Student: How does a minibinder grip a surface that mixes exposed strand edges, oily patches and clustered acids? The target is a glycosyltransferase family 2 protein from Cytophagales.

Target: MKHSPLVSIIAIAYNHEEFLEEALDSIIAQTYPEIEIVLVDACSKDQSVSKIKTWIARNPGVKVKTIFQSSTKKITENANDALKLVEGEYYQILSCDDVLLPHKIQDQVKVFQESDEKLGVVYCDAEKIDRENKSMQVPTFFRRGIGLQLPNCLLG

Starting binder: MSDFTLKLREIEDDPDDDDSVVLVYENPETGELYRVVIDRELFGLRRLDDPDRYRFRNSGTLMFRRR

Folding the sequences together gives this model.
């Protein structure tokens, strides 16, 4: 019997009032159905917290866990706090100034499901864009060869 | 023959490279730790105080199996 394992999106916001709604909307626009969001606000000083709370109220069917930090700390510490709340079979990180393409999660889950169960990480490429969502015309991760240097223990 | 899956225990900044983070994995049977250096942008953890703001389309380049 085929199933859709839970995927956790660790979403980290810091002074992202301009972009966070687009980022969060891109998560719920995924073709993949079984998603939870672990949403950390890293002690934003702009309207990010207010917008997060409004977004959650507008989307009551979405599984969301929140951490609103009361003081600043390192991005890695924010990620570690979120990691403790992850329940998904798979997870990834999303900065709340970024966006996902609609099939991103489905495609990566499909790779896991078609592969040896020892496969620990699936990678995809991303495109660098400016504040107006226009391509910055720089080489992607794949074309820079970064993914080829991942340790074998992560790749299975 | 033993079979195990490494568990991601902690994410640390790389003290020797501002462009990297360190993933600390643990063998749950032995407690042994394994450190993996990975590009910060590839992992998705850009610094909070980066003054040259840019964005990624299709961000979250890596998806990890939890267990």
């Amino acid at each position: 019997m085929k199933h859709s394992p839970l995927v956790s999106i660790i979403a980290i916001a810091y002074n992202h009032e301009e972009f966070l709604e687009e980022a969060l909307d891109s998560i719920i626009a995924q073709t993949y159905p079984e998603i939870e969001i672990v949403l950390v606000d890293a002690c934003s000083k702009d309207q990010s917290v207010s917008k997060i709370k409004t977004w959650i109220a507008r989307n009551p069917g979405v599984k969301v866990k929140t951490i609103f930090q009361s003081s600043t700390k390192k991005i890695t510490e924010n990620a570690n706090d979120a990691l403790k709340l992850v329940e998904g079979e798979y997870y990834q990180i999303l900065s709340c100034d970024d966006v996902l393409l609609p099939h991103k999660i489905q495609d990566q889950v499909k790779v896991f499901q078609e592969s040896d169960e020892k496969l620990g990480v699936v990678y995809c490429d991303a495109e660098k864009i400016d504040r107006e969502n226009k391509s910055m015309q720089v080489p992607t991760f794949f074309r820079r060869g970064i993914g080829l240097q991942l340790p074998n223990c992560l790749l299975g | 023959m033993s079979d195990f899956t490494l568990k991601l225990r902690e994410i640390e900044d790389d003290p020797d490279d501002d462009d990297s983070v360190v993933l600390v994995y643990e063998n749950p049977e032995t407690g042994e730790l394994y450190r993996v250096v990975i590009d910060r942008e590839l992992f998705g953890l850009r610094r909070l105080d980066d003054p040259d703001r840019y964005r990624f389309r299709n961000s979250g380049t890596l998806m990890f199996r939890r267990r």

Tutor: It has to satisfy backbone hydrogen bonds, cover nonpolar groups and accommodate charges together. Structures and outcomes here are computed, with each change's effect inferred from a predicted complex rather than measured. Mutations and numbered positions refer to the binder, and residues with three-letter names to the target. Each round builds on the running best and is compared with it.

Student: What about L8F/E41K/L62Y/F64W? Position 8 touches Leu83 and Tyr91, 41 pairs with Lys128 and Arg144, and 62 and 64 rest against Val121.

Tutor: It ranks worse, so the start stays. The tryptophan reaches Leu150, but position 8 loses Tyr91 and 41 loses both salt bridges. A lysine facing two positive residues may be part of the cost.

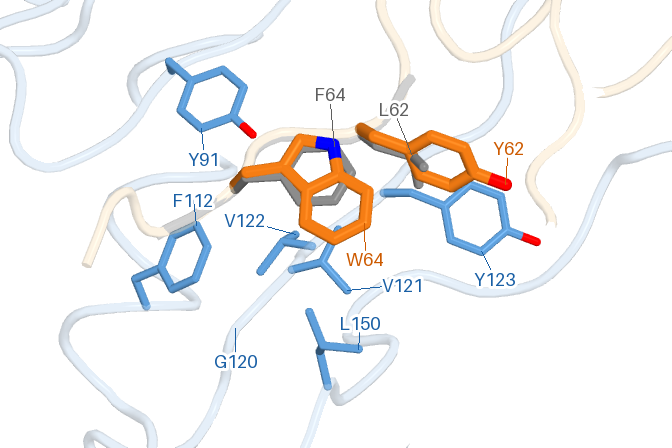
F64W and L62Y are shown near Tyr91, Val121 and Tyr123, with old side chains gray, new ones orange and target residues blue. Dashes in these pictures mark polar contacts in a single prediction; the text counts only contacts that most of the models share.

Student: And E10H/L42W/S59W? Position 10 grazes Asn80, 42 lies against Phe141 and Ile146, and 59 hydrogen-bonds to Asp98.

Tutor: That ranks worse. Position 42 shifts to Phe142, while 59 keeps Asp98 and adds Leu94 and Ala126. The bulky rings may disturb their neighbors, since 56 loses Glu127 and Phe141.

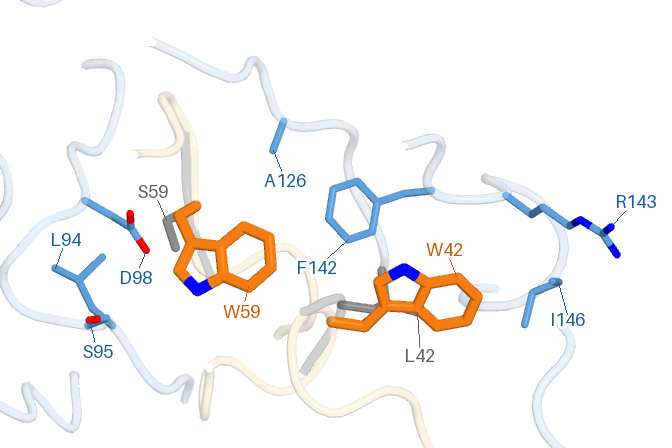
S59W and L42W appear with Leu94, Asp98 and Phe142.

Student: Take R46K/F56M/T61Q/R66N. Position 46 pairs with Asp97 and Asp98, 56 covers Ala126 through Lys128, 61 adjoins Cys124, and 66 spans Val86 through Gly88.

Tutor: This ranks better and becomes the running best. The lysine keeps both salt bridges, and the glutamine adds Ala126 and another hydrogen bond to Cys124's backbone. Positions 56 and 66 shed packing but retain backbone pairing. The extra bond may help, though no single mutation can be credited.

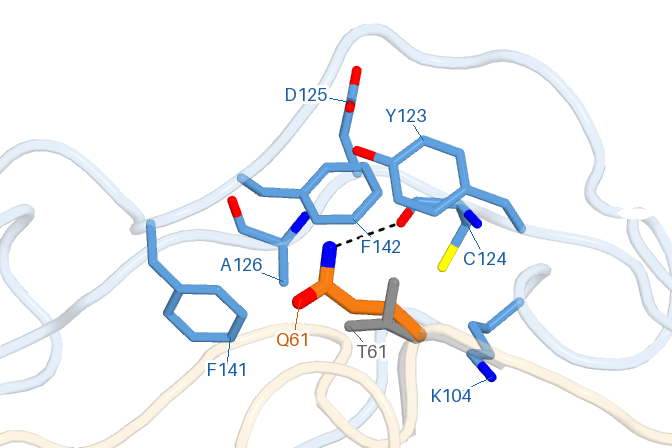
T61Q is drawn beside Tyr123, Cys124 and Ala126.

Student: Y25F/Y34V/M63I? Neither tyrosine has a steady contact, while 63 sits among Tyr90, Ile105, Gln108 and Phe112.

Tutor: The design ranks better, and all three mutations carry forward. The isoleucine trades Ile105 for Gln92; 25 only brushes Tyr91, and 34 stays clear. A branched side chain may suit the strand at 63, but effects on the binder's own fold could also contribute.

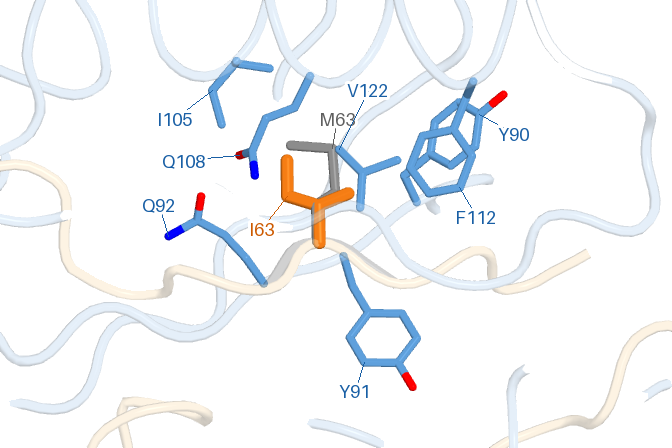
M63I is shown among Tyr90, Gln92, Gln108 and Phe112.

Student: How does R40Y/P51R/M56F fare? Position 40 skims Ile75, 51 makes no steady contact, and 56 bonds through its backbone to Asp98 and Val99.

Tutor: It ranks worse. The restored phenylalanine packs against Ala126, Lys128 and Phe141, and the tyrosine against Ile75. However, 45 loses Thr76 and Ala79, which may offset those gains.

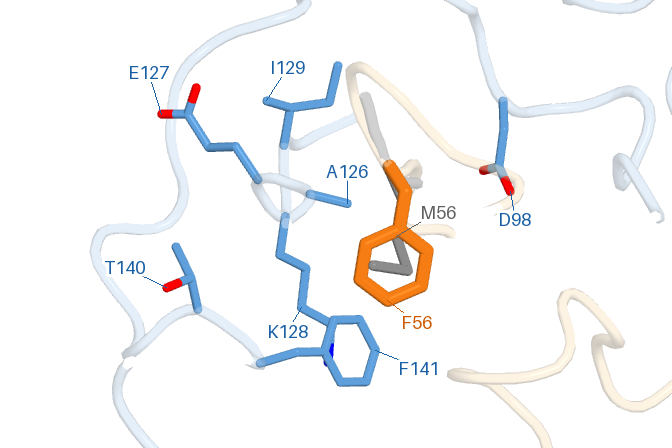
M56F appears near Ala126, Lys128 and Phe141.

Student: Consider L8K/E10Q/Y54F/L62E. The leucines cover Leu83, Tyr91, Val121 and Tyr123; 10 grazes Asn80, and 54 touches Lys128.

Tutor: This ranks far worse. Those contacts persist, and 54 adds Met136. The likely trouble is placing charges against nonpolar surfaces, where they give up water without gaining a partner.

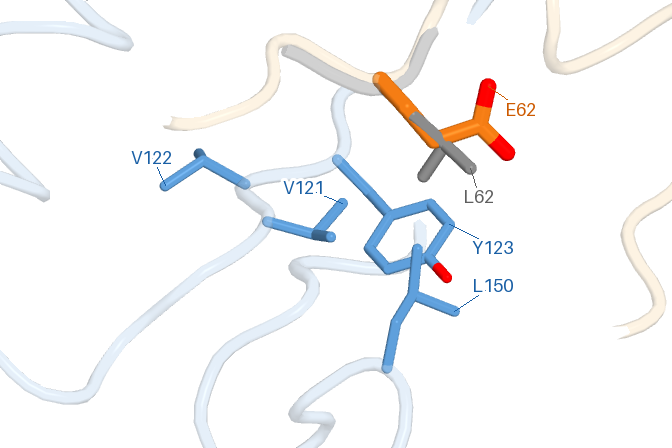
L62E is drawn with Val121 and Tyr123.

Student: E10T/I38F/K46S/N58E? Positions 10 and 38 contribute little contact, 46 holds the aspartate pair, and 58 bonds to the backbones of Val99 and Leu101.

Tutor: The result ranks far worse. Position 10 gains a bond to Asn80 and 38 reaches Leu150, but the salt bridges at 46 and hydrogen bonds at 58 vanish. Those polar anchors probably outweigh the additions.

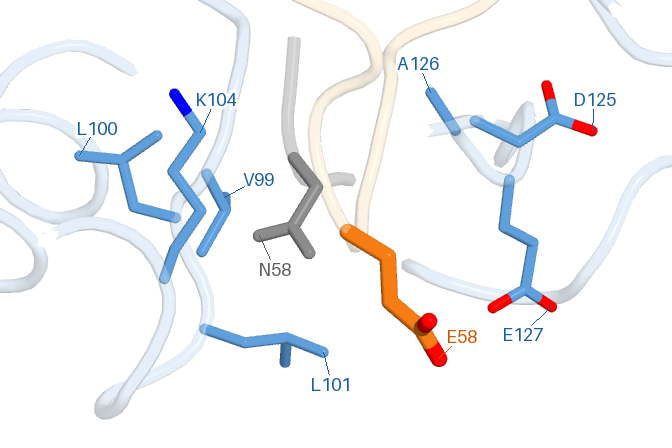
N58E is shown beside Val99, Leu101 and Lys104.

Student: What of L8H/F43M/R55A/R57W? Position 8 covers Leu83 and Tyr91, 43 touches Ile93, and the arginines pair with Glu22 and Glu127.

Tutor: It ranks far worse. The histidine bonds to Tyr91, but 43 nearly loses Ile93. Backbone pairing at 55 and 57 survives, while both salt bridges and several hydrogen bonds go, suggesting that the arginine side chains matter.

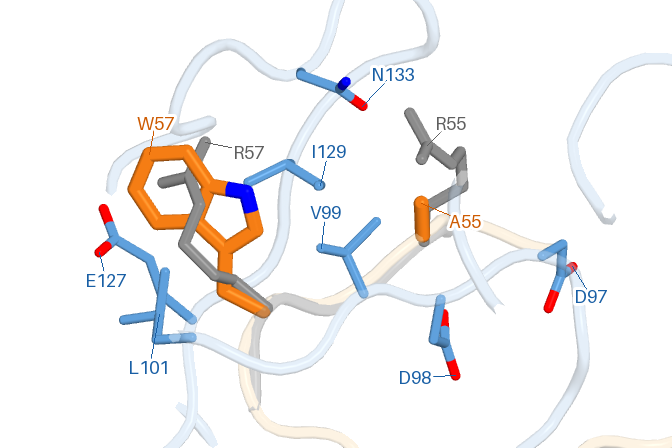
R55A and R57W appear with Asp97, Glu127 and Ile129.

Student: And L45H/S59K/N66T/R67E? Position 45 rests on Ile75, Thr76 and Ala79, 59 bonds to Asp98, and 66 and 67 pair with Glu89's backbone.

Tutor: Far worse is how that ranks. The lysine forms a salt bridge with Asp98, but the histidine retains only Ile75 and the tail lets go. A new acid near Glu87 and Glu89 may be repelled.

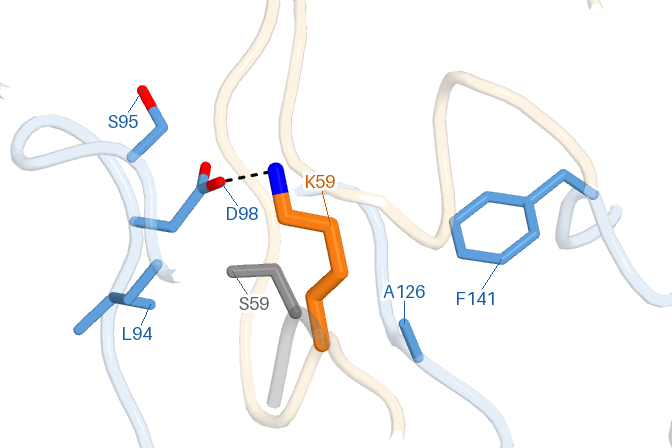
S59K is drawn near Asp98 and Ala126.

Student: I38V/Q61R/I63M/R67V? Position 38 lacks steady contact, 61 adjoins Tyr123 and Cys124, 63 touches Gln92 and Phe112, and 67 holds Glu87 and Glu89.

Tutor: This combination ranks worse. Position 61 gains a salt bridge to Asp125 but loses Tyr123, and 63 swaps Gln92 back for Ile105. The valine at 67 detaches, plausibly loosening the tail.

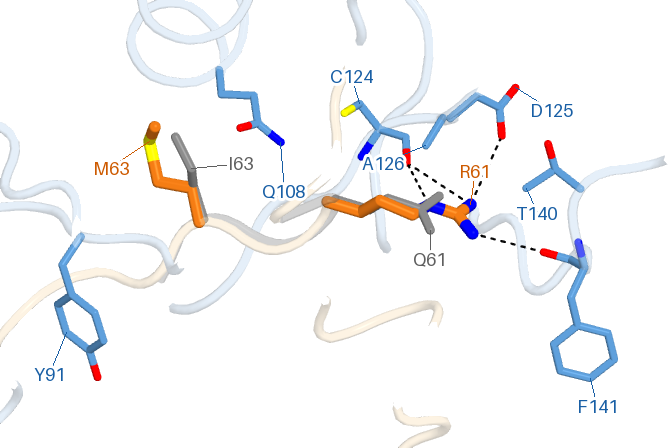
Q61R and I63M are shown with Gln108, Cys124 and Asp125.

Student: Suppose L42M/Q61E/R67P. Position 42 touches Tyr123, 61 bonds to Cys124, and 67 pairs with Glu89's backbone.

Tutor: It ranks worse. The methionine adds Phe142, but 61 loses one bond to Cys124 and 67 disengages. Glutamate lacks glutamine's side-chain donor and proline lacks a backbone NH, which could explain both losses.

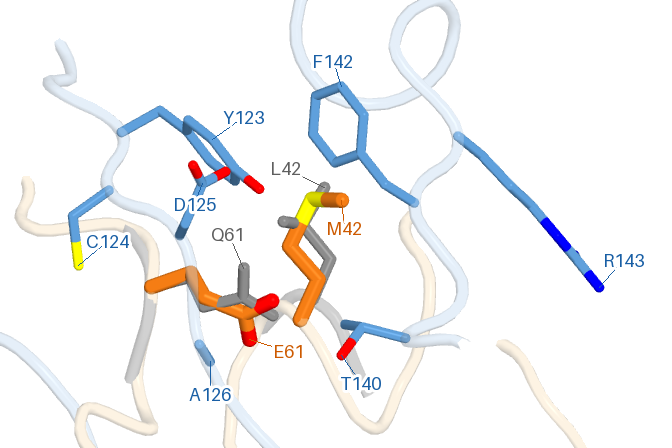
Q61E and L42M appear beside Tyr123, Cys124 and Phe142.

Student: How about S2H/K46R/S59R/I63K? Position 2 skims Lys118, 46 and 59 engage Asp98, and 63 packs between Tyr90 and Phe112.

Tutor: That ranks far worse. Both arginines pair with Asp98, but the lysine abandons the pocket for Tyr91, and its backbone changes partner from Val122 to Tyr91. The pocket probably rejects a charge, displacing the strand.

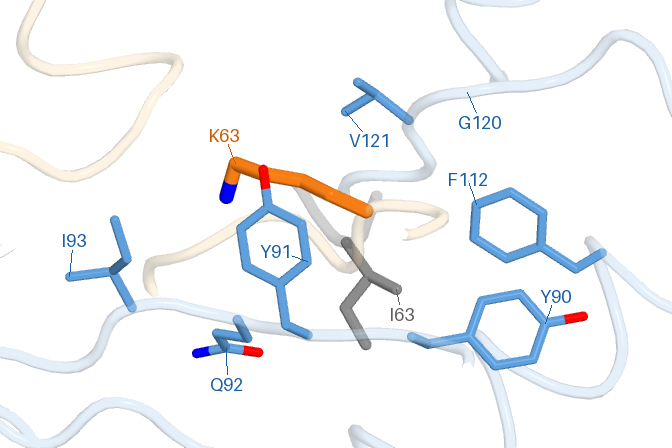
I63K is drawn among Tyr90, Tyr91 and Phe112.

Student: M56W/I63H/F64G? Position 56 pairs with Val99, 63 fills that pocket, and 64 lies against Tyr91 and Val121.

Tutor: The design ranks far worse. Despite broad tryptophan packing, 63 takes over the former partners of 64, whose glycine pairs with Gly120. The strand appears to slip by one residue, vacating the pocket.

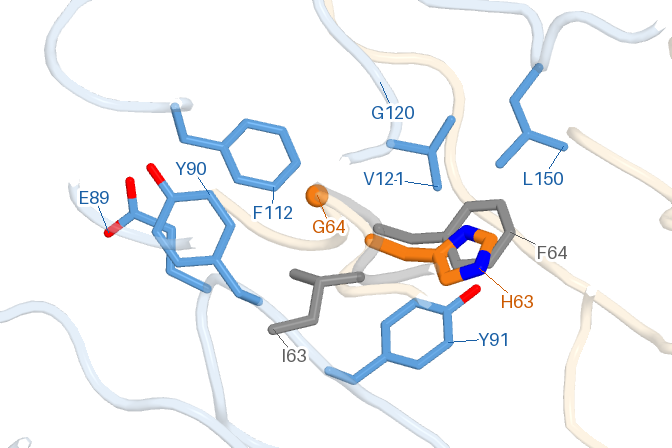
I63H and F64G are shown near Tyr91, Gly120 and Val121.

Student: K46V/S59L/Q61R? Position 46 pairs with both aspartates, 59 bonds to Asp98 and Gln92, and 61 to Gln108 and Cys124.

Tutor: It ranks far worse. Valine and leucine cannot supply the polar side-chain bonds, likely leaving the aspartates poorly satisfied. Position 61 also loses Gln108, though arginine keeps that bond in round ten.

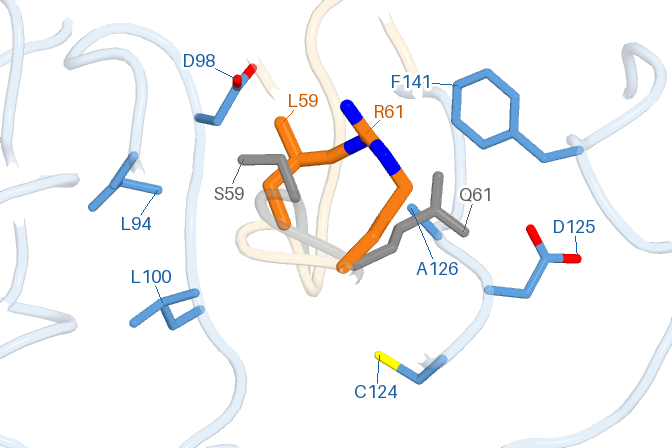
Q61R and S59L appear with Asp98, Cys124 and Ala126.

Student: What happens with S2D/L8D/E41L? Position 8 covers Leu83 and Tyr91, while 2 and 41 only brush Lys118 and Lys128.

Tutor: This ranks far worse. The new leucine finds Phe142, but neither aspartate holds a contact. Losing nonpolar cover at 8 is a plausible cause.

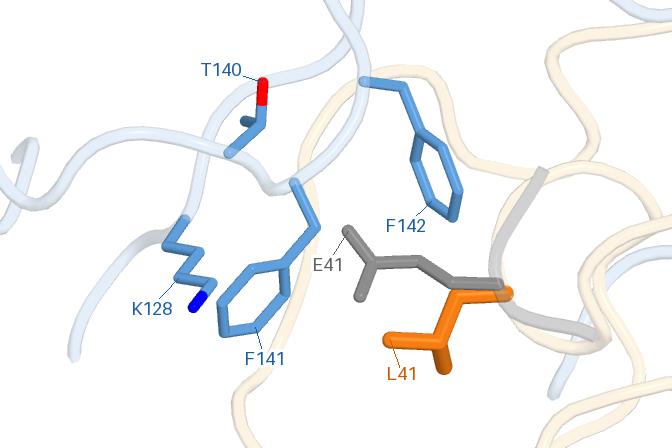
E41L is drawn near Lys128 and Phe142.

Student: And S2Y/L6K/G44W? These positions lightly touch Lys118, Cys153 and Ile93, respectively.

Tutor: The variant ranks worse. The tyrosine bonds to Asn152, the lysine packs against Cys153, and the tryptophan bonds to Asp98. Bonds at 61 and 67 are lost, but the contacts give no clear explanation.

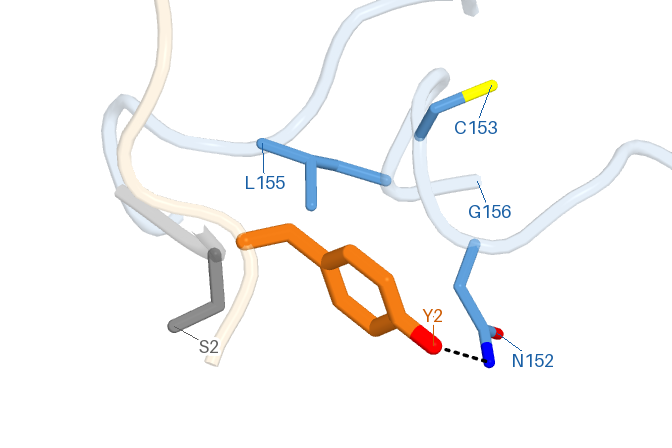
S2Y is shown with Asn152 and Leu155.

Student: Which design is best overall, and what does this target want?

Tutor: Round four's design, carrying Y25F/Y34V/R46K/F56M/T61Q/M63I/R66N, ranks better than the start and has a confidently predicted interface.

Final binder: MSDFTLKLREIEDDPDDDDSVVLVFENPETGELVRVVIDRELFGLKRLDDPDRYRMRNSGQLIFRNR

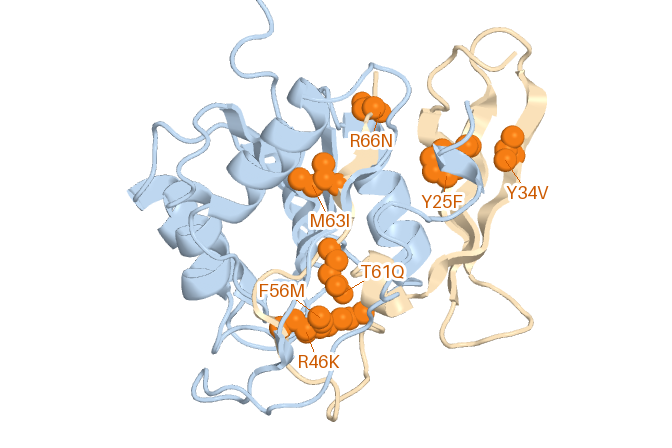
The final complex has the target in pale blue, the binder in pale orange and the changed side chains as orange spheres.

Tutor: The predictions favor extensive backbone pairing along positions 55 to 67, supported by matched side chains. They favor positive residues at 46 for Asp97 and Asp98, at 55 for Glu22, and at 57 for Glu127. Serine at 59, asparagine at 58 and 66, glutamine at 61 and arginine at 67 supply hydrogen bonds. Nonpolar residues suit 8, 45, 62 and 64, with isoleucine at 63 between Tyr90 and Phe112.

Because mutations come in groups, these individual preferences remain inferences. The predictions argue against charging the nonpolar positions, removing the aspartates' partners, detaching the tail, or adding bulky rings merely to touch more surface.